The target is a Phage-Barnase-EndoU-ColicinE5/D-RelE like nuclease 3 domain-containing protein from the Microgenomates group, and the sequence used may cover just one domain. The binder is a 113-residue nanobody.

Target sequence: MHLLKGAAKDFFKKNKYVYSPTFRKEKIFLNSKGINHLFYKGSRSGRNLKEVQTRIKLLPRAITLLKLMPIAQEEDFYIQDKVKYKFWAFEGVVKGKKIKVIVRQIGNGNKHFWSVIPSWRKNRFGIVNSRKKLSKT

Starting nanobody: QVQLVESGGGLVQPGRSLRLSCAASGYPFRFLEPAWYRQAPGKQRELVASIFHDGITNYADSVKGRFTISRDNGKNTVYLQMNSLKPEDTAVYYCNVEGSKYWGQGTQVTVSS

Predicted starting complex, target first:
């Protein structure tokens, strides 16, 4: 786990922010909030090693996706203690792999990388390399 | 205003099953990591199961192989299927999401002969 944390920190040092056409001139930061979310879920539960390795390997694709996408496919928010937590999801294929990248903003703060999620992972219906929730009718 | 409502608890015999539901309003579960927690009398609240929106799951060792977390993003709902229940599973069960300060009332699960 220590080596993976070092790799993630080094990647974020080399890629401190990106510009997304979705947000025009605004920077999307790769900061400690995004690093911590790669390794931990809420309540300080650590992610397993394989999950972390997969997400770290996707970081270059996440950067590419954010640089290229002209619009977010989904957005939503919640409000807690008068602070707005806003999210944007970007989906696309980068180097033959379908991924989803999530950007978050807390209040009026800077937008930051929040998560990268592989779409080739099995869902509860056994579909690999697909994000399709089974709802065929 | 954000709200979490747990349901599906009850009194059951050892070895039986229950399915818990957590309905959210104001929390967009598809962007968050919902999880189930439990608190037995006199004990601290503990993480039971969590799910990321790509379907990756994590479980406490005490429930692994018996409990299954799932979600339906269309209904903004998360579930906990609890099989092979044991007396030590007796607790109030809560759902929550990363970063939330708000907890629902929970749902009581009692496993007793």
């Amino acid at each position: 786990m220590h080596l993976l944390k070092g790799a993630a920190k080094d990647f974020f040092k080399k890629n401190k922010y990106v510009y997304s056409p979705t947000f025009r001139k605004e920077k999307i930061f790769l900061n400690s909030k995004g690093i911590n979310h790669l390794f931990y879920k809420g309540s300080r539960s650590g992610r397993n090693l394989k999950e972390v390795q997969t997400r770290i390997k996707l970081l270059p694709r996440a950067i590419t996706l954010l640089k290229l996408m002209p619009i977010a496919q989904e957005e939503d928010f919640y409000i807690q203690d008068k602070v707005k937590y806003k999210f944007w999801a970007f989906e696309g294929v980068v180097k033959g792999k379908k991924i989803k990248v999530i950007v978050r903003q807390i209040g009026n703060g800077n937008k930051h990388f929040w998560s990268v999620i592989p779409s080739w992972r099995k869902n509860r219906f056994g579909i690999v390399n697909s994000r399709k929730k089974l709802s065929k009718t | 205003q954000v709200q979490l409502v747990e349901s599906g608890g009850g009194l059951v015999q050892p070895g039986r099953s229950l399915r818990l539901s957590c309905a959210a309003s104001g929390y967009p579960f598809r962007f968050l990591e919902p999880a189930w927690y439990r608190q037995a009398p006199g004990k601290q609240r503990e993480l039971v199961a969590s799910i990321f929106h790509d379907g990756i799951t994590n479980y406490a060792d005490s429930v692994k192989g018996r409990f299954t977390i799932s979600r339906d993003n269309g209904k903004n709902t998360v579930y906990l299927q609890m099989n092979s229940l044991k007396p030590e599973d007796t607790a109030v069960y809560y759902c929550n999401v990363e970063g939330s300060k708000y907890w629902g009332q929970g749902t009581q699960v009692t496993v007793s002969s």

The site spans strands, helices and loops. At the start, the nanobody's CDR1 lies mainly on strands carrying target Glu74, Asp76, Tyr78 and Phe87. CDR2 meets target Lys41, Arg55 and Ile117, while CDR3 reaches target His37, Gln80, Asp81 and Trp114. Numbering is sequential along each chain and follows no antibody scheme.

All structures and shifts in binding described here come from computation, not experiment. Each variant alters the nanobody and is compared with the parent, the best design up to that point.

## Variant 1: Y27K and Y102W

Should Y27K and Y102W be made, predicted recognition of the target stays about the same. In CDR1, Lys27 trades the tyrosine's packing on target Tyr78 for a salt bridge with Asp76. In CDR3, Trp102 loses the tyrosine's contact with target Gln80 and hydrogen bond to Asp81. The pose shifts, adding hydrogen bonds at the binder's N-terminus but costing its Pro28 packing. Gains and losses appear to cancel, and the parent stays.

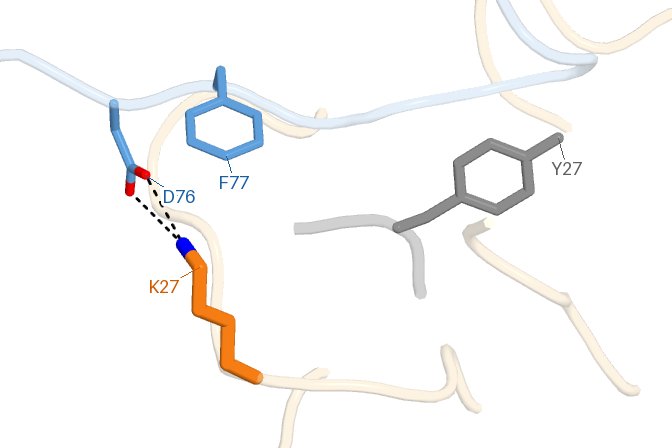
Y27K beside target Asp76 and Phe77, with the old binder laid onto the new pose; the old side chain is gray, the new one orange and the target blue. These views use one predicted model apiece and draw its polar contacts as dashes; some don't hold up in repeat predictions, and the text doesn't count them.

## Variant 2: P28E and S50Y

When it comes to P28E and S50Y, modelled binding gets far worse. In the parent, Pro28 of CDR1 rests against target Asp76, Phe77 and Tyr78, and Ser50 of CDR2 hydrogen-bonds to target Lys41. The variant has no reliable pose. Glutamate could be repelled by Asp76, or tyrosine could crowd Lys41, but the effects cannot be separated. Neither change is kept.

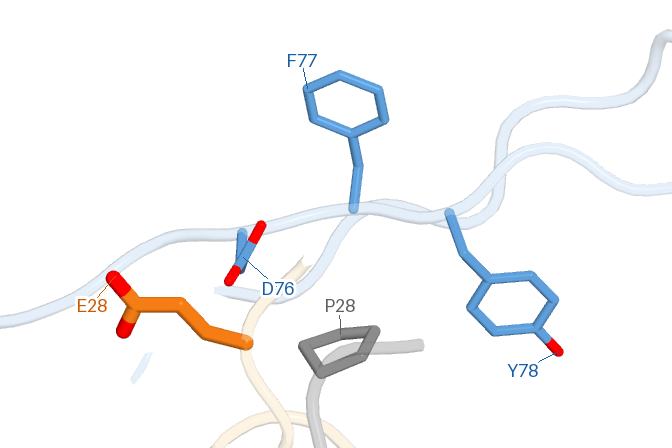
P28E near target Asp76, Phe77 and Tyr78, with the variant laid onto the parent's pose.

## Variant 3: S100G

Computed against the parent, S100G is negative for binding and is dropped. Ser100 of CDR3 only grazes target Gln80, and the variant cannot be placed with confidence, so contacts do not explain the loss. Glycine may make the loop too flexible.

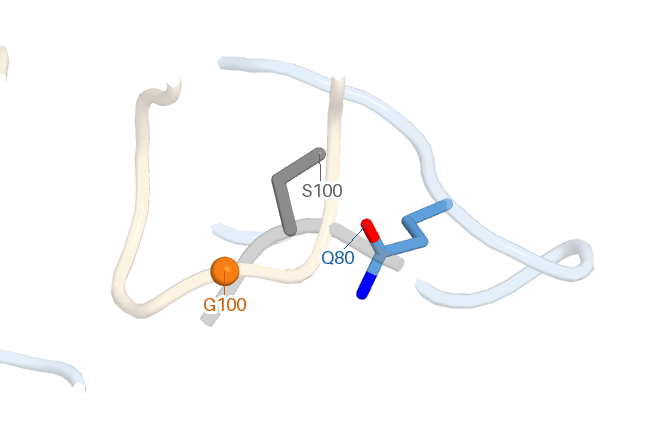
S100G near target Gln80, with the variant laid onto the parent's pose.

## Variant 4: S50T and S100P

With S50T and S100P, recognition is expected to deteriorate, and the parent stands. No dependable pose emerges. Threonine retains a hydroxyl but adds a methyl where binder Ser50 meets target Lys41, while proline restricts the CDR3 backbone near target Gln80. Either could be responsible.

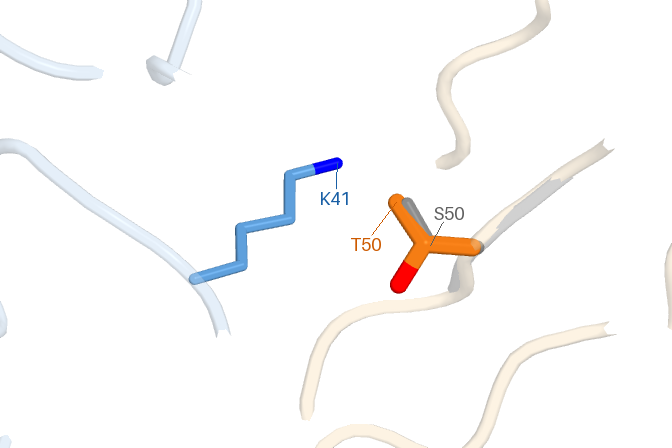
S50T near target Lys41, with the variant laid onto the parent's pose.

## Variant 5: G26K and S100M

For G26K and S100M, predicted binding stays roughly where it was. Like the residues they replace, Lys26 of CDR1 only brushes target Phe77 and Tyr78, and Met100 only brushes Gln80. Binder Glu33 gains a salt bridge with target Arg55, without net benefit. Both positions seem to have room for long side chains, but neither change is adopted.

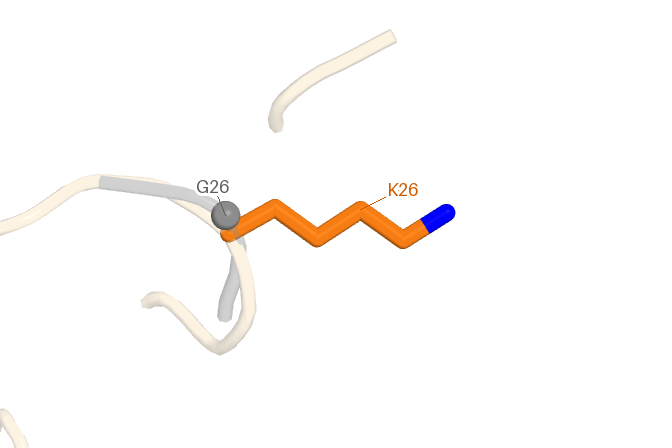
G26K, with no target residue close enough to be drawn.

## Variant 6: I56W

The computed outcome of I56W is essentially flat for binding. Ile56 of CDR2 makes only marginal contact with target Glu51, whereas tryptophan packs against target Pro118. This added nonpolar contact apparently brings little, and the parent is retained.

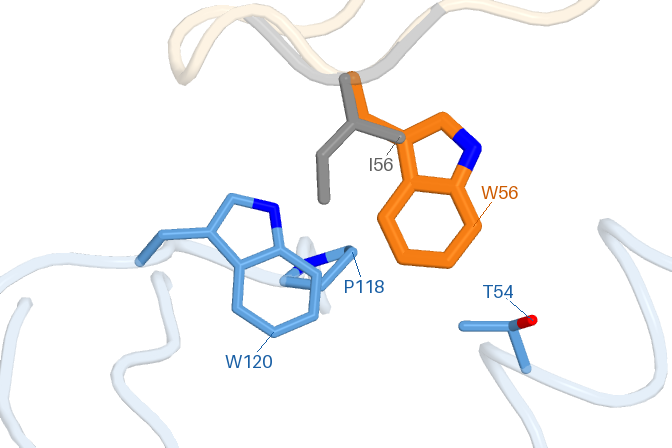
I56W with target Thr54, Pro118 and Trp120, the old binder laid onto the new pose.

## Variant 7: L32N and I56Y

If L32N and I56Y are introduced, predicted recognition deteriorates, and the pair is discarded. Leu32 of CDR1 sits against target Tyr78 and Phe87, an aromatic surface poorly suited to a polar amide. Since position 56 tolerates tryptophan, L32N is the likelier cause, although it is not tested alone and the variant's pose is uncertain.

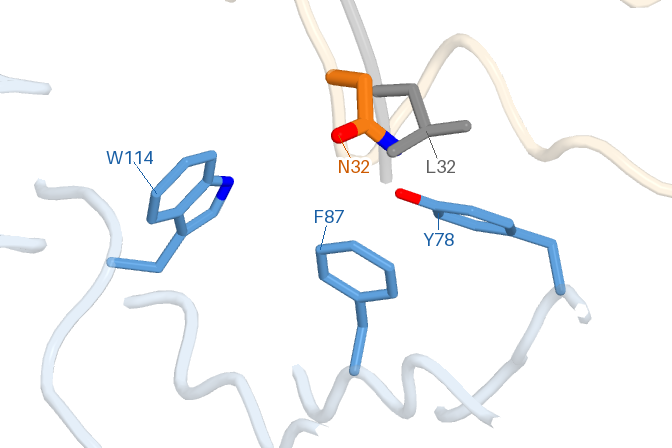
L32N with target Tyr78, Phe87 and Trp114.

## Variant 8: I56D and Y102R

As for I56D and Y102R, modelled binding gets far better. Where isoleucine hardly reached the target, Asp56 forms salt bridges with target Arg47 and Arg55, despite lying near the like-charged Glu51. Arg102 replaces the tyrosine's hydrogen bond to target Asp81 with a salt bridge.

The pose shifts: binder Glu33 gains hydrogen bonds to target His37 and Lys41, while binder Phe31 loses some packing. Charge complementarity plausibly drives the gain, though neither change can take sole credit. This variant becomes the parent.

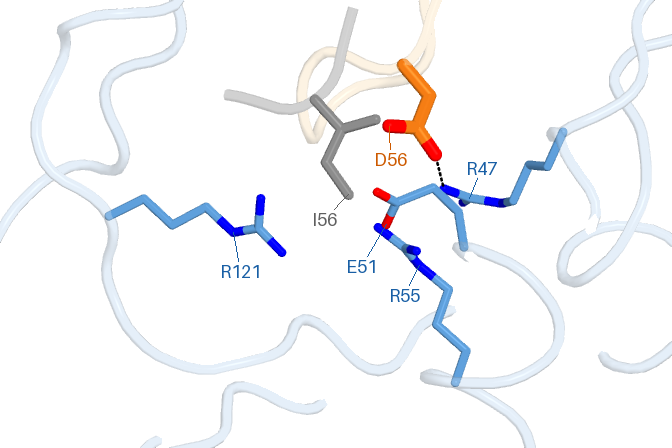
I56D with target Arg47, Glu51, Arg55 and Arg121.

## Variant 9: F52G

Against this parent, F52G is computed to be positive for binding and is carried forward. Phe52 of CDR2 lies against target His37, Tyr40, Lys41 and Arg47, and glycine gives up nearly all of that contact. The pose moves again. Binder Glu33 loses some contacts but forms a salt bridge with target Arg47, and binder Pro28 and Leu32 settle onto target Phe87. The ring may have obstructed a better fit.

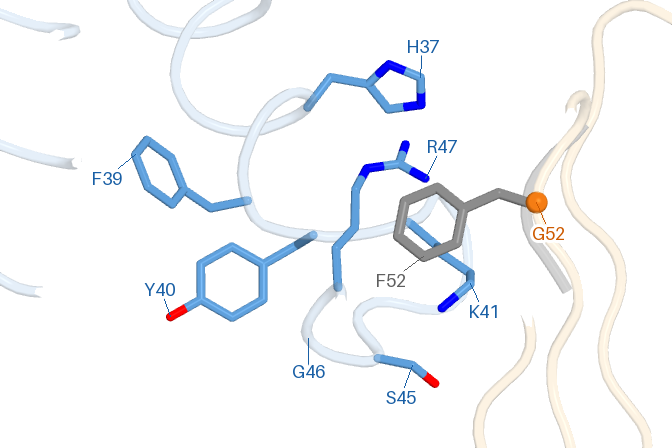
F52G with target His37, Tyr40, Lys41, Arg47 and their neighbours.

## Variant 10: E98D and G99S

Should E98D and G99S be made, recognition is predicted to improve, and both enter the parent. Glu98 and Gly99 of CDR3 scarcely engage the target in the preceding design. The shorter Asp98 packs against target Gly42. Ser99 hydrogen-bonds to the backbone of target Gly42 and Ser43 and rests on Arg44. Small polar residues seem to suit this loop's accessible backbone, although their separate contributions are unknown.

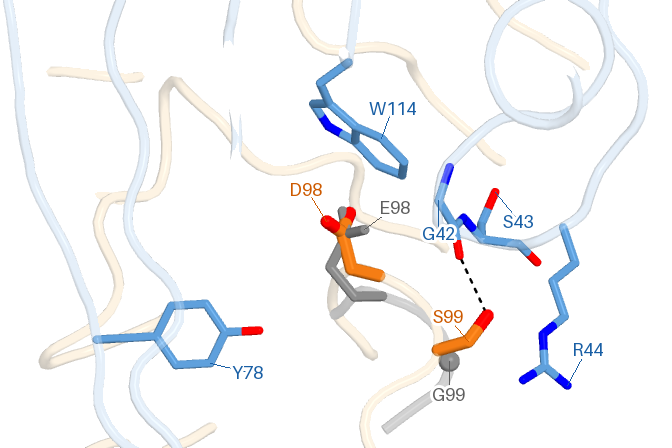
G99S and E98D with target Gly42, Ser43, Arg44, Tyr78 and Trp114.

## Variant 11: D56H

In the case of D56H, predicted binding gets worse, so aspartate stays. Asp56 now forms salt bridges with target Lys41, Arg47 and Arg55. Histidine loses them all and only packs against target Glu51. This single change suggests that negative charge is what this basic cluster rewards, even with Glu51 nearby.

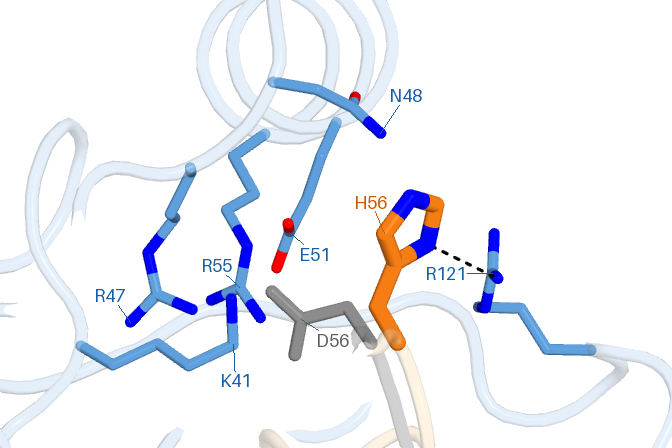
D56H with target Lys41, Arg47, Asn48, Glu51, Arg55 and Arg121.

## Variant 12: F29L

Compared with the parent, F29L is about neutral for computed binding and is not adopted. Neither side chain at this CDR1 position contacts the target consistently. Binder Phe31 gains packing on target Glu74 and Glu75, while binder His53 loses contacts with target Ser115 and Ile117. These indirect effects seem to balance.

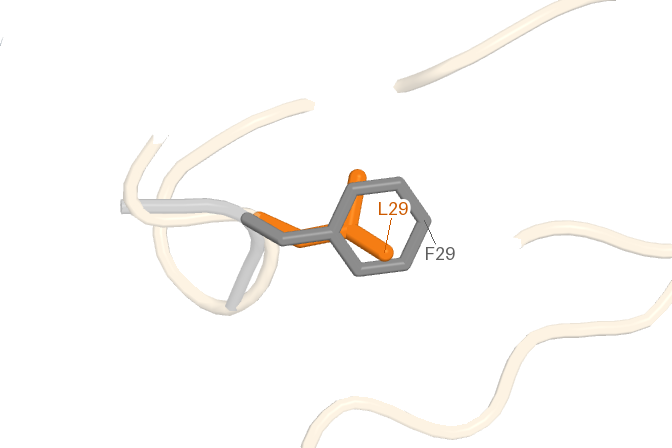
F29L, with no target residue near enough to be shown.

## Variant 13: R30W and G52E

Once R30W and G52E are made, predicted recognition deteriorates sharply, and no trustworthy pose remains. Tryptophan cannot reproduce the salt bridges from Arg30 of CDR1 to target Glu74 and Asp76. Glutamate also restores bulk at position 52, where removing a side chain helped. Either could contribute, and both are rejected.

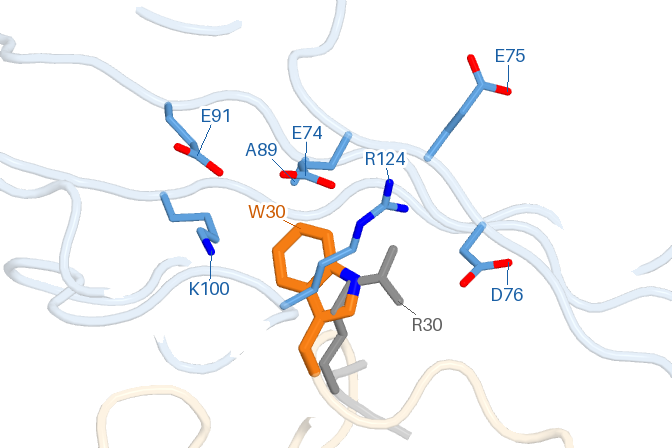
R30W with target Glu74, Glu75, Asp76 and surrounding residues.

## Variant 14: E33I

With E33I, modelled binding gets far worse, and the parent is kept. Glu33 of CDR1 hydrogen-bonds to target His37 and the Gly42 backbone and forms a salt bridge with Arg47. Isoleucine packs against His37 and Lys41 but makes none of these polar links. Binder Asn58 and Asp98 also lose contacts, suggesting that the carboxylate supports a wider network.

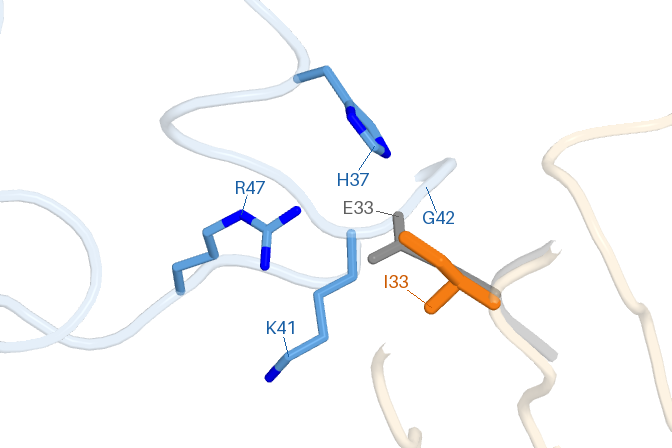
E33I with target His37, Lys41, Gly42 and Arg47.

## Variant 15: D56S and S100N

The computed result for D56S and S100N is negative for binding, and neither is retained. Ser56 hydrogen-bonds to target Glu51 but forfeits the aspartate's salt bridges. Asn100 loses the hydrogen bond that Ser100 now makes to target Gln80. The lost charge is consistent with D56H, though position 100 may share responsibility.

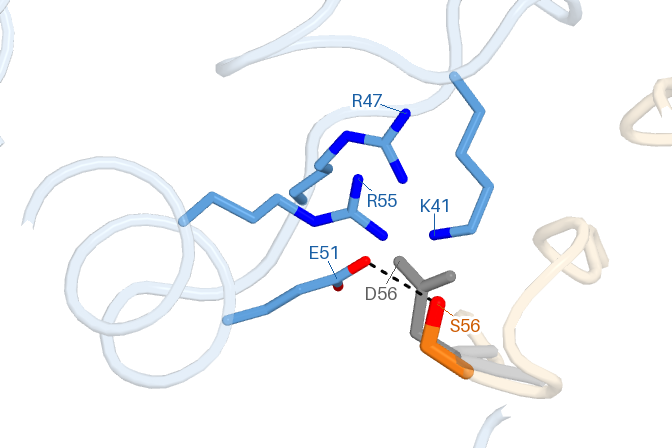
D56S with target Lys41, Arg47, Glu51 and Arg55.

## Variant 16: F31L

Should F31L be made, recognition is expected to deteriorate greatly, so phenylalanine remains. This CDR1 ring packs against target Asp76, Phe87, Ala89 and Ile102, which leucine only skims. The pose shifts, and binder Leu32, Glu33 and Ser50 each lose a contact. Hydrophobicity alone seems insufficient here, and the ring's size and flat shape probably matter.

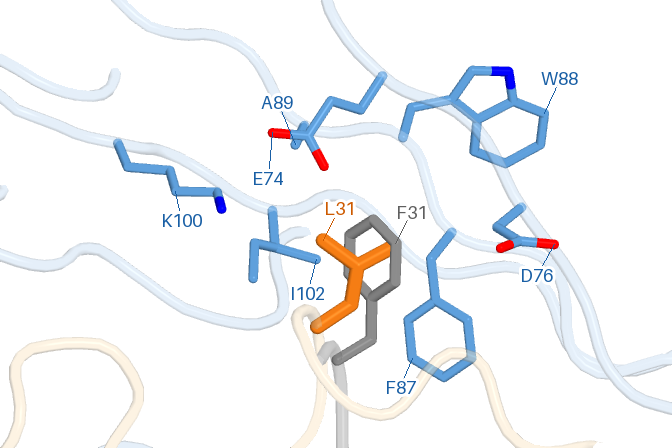
F31L with target Asp76, Phe87, Ala89, Ile102 and nearby residues.

## Variant 17: S99I and S100V

When it comes to S99I and S100V, predicted binding gets worse, and the parent stands. Ile99 contacts target Tyr78 and Gln80 in place of the serine's hydrogen bonds to Gly42 and Ser43. Val100 loses the hydrogen bond to target Gln80, and binder Arg102 stops packing there. The new contacts apparently fail to replace these polar links, though neither change is isolated.

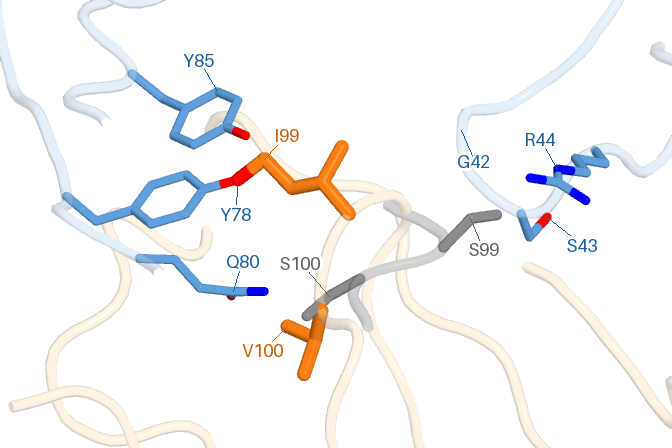
S99I and S100V with target Gly42, Ser43, Arg44, Tyr78, Gln80 and Tyr85.

## The resulting design

The best design overall is variant 10, which carries F52G, I56D, E98D, G99S and Y102R. Its predicted binding is far better than that of the starting nanobody, and its interface is modelled with confidence.

Final nanobody: QVQLVESGGGLVQPGRSLRLSCAASGYPFRFLEPAWYRQAPGKQRELVASIGHDGDTNYADSVKGRFTISRDNGKNTVYLQMNSLKPEDTAVYYCNVDSSKRWGQGTQVTVSS

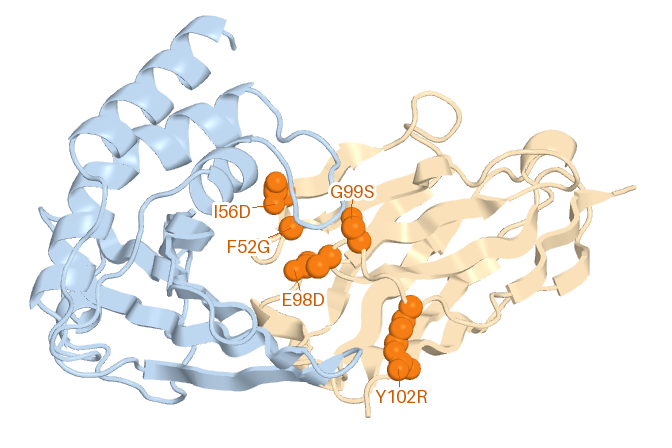
The whole final complex, with the target pale blue, the binder pale orange and side chains that differ from the start as orange spheres.

## What the target wants from a binder

The predictions favor an aromatic ring at binder position 31, against target Phe87, Ala89 and Ile102, and acidic side chains at binder positions 33 and 56, facing the basic region around target Lys41, Arg47 and Arg55. Single changes support each of these, as well as glycine over phenylalanine at position 52.

With evidence only from paired changes, they also favor nonpolar Pro28 and Leu32 on target Tyr78 and Phe87, Arg30 opposite target Glu74 and Asp76, and Arg102 opposite target Asp81. Small polar residues suit binder positions 50 and 98 to 100, where they meet the target's Gly42 to Ser45 loop and Gln80.

The changes to avoid are those that shrink the ring at 31, remove the charge at 33 or 56, restore bulk at 52, or trade CDR3's hydrogen-bonding serines for branched nonpolar residues. Glycine at 100 is also disfavored, and the substitutions tried at 26 and 29 bring no predicted gain.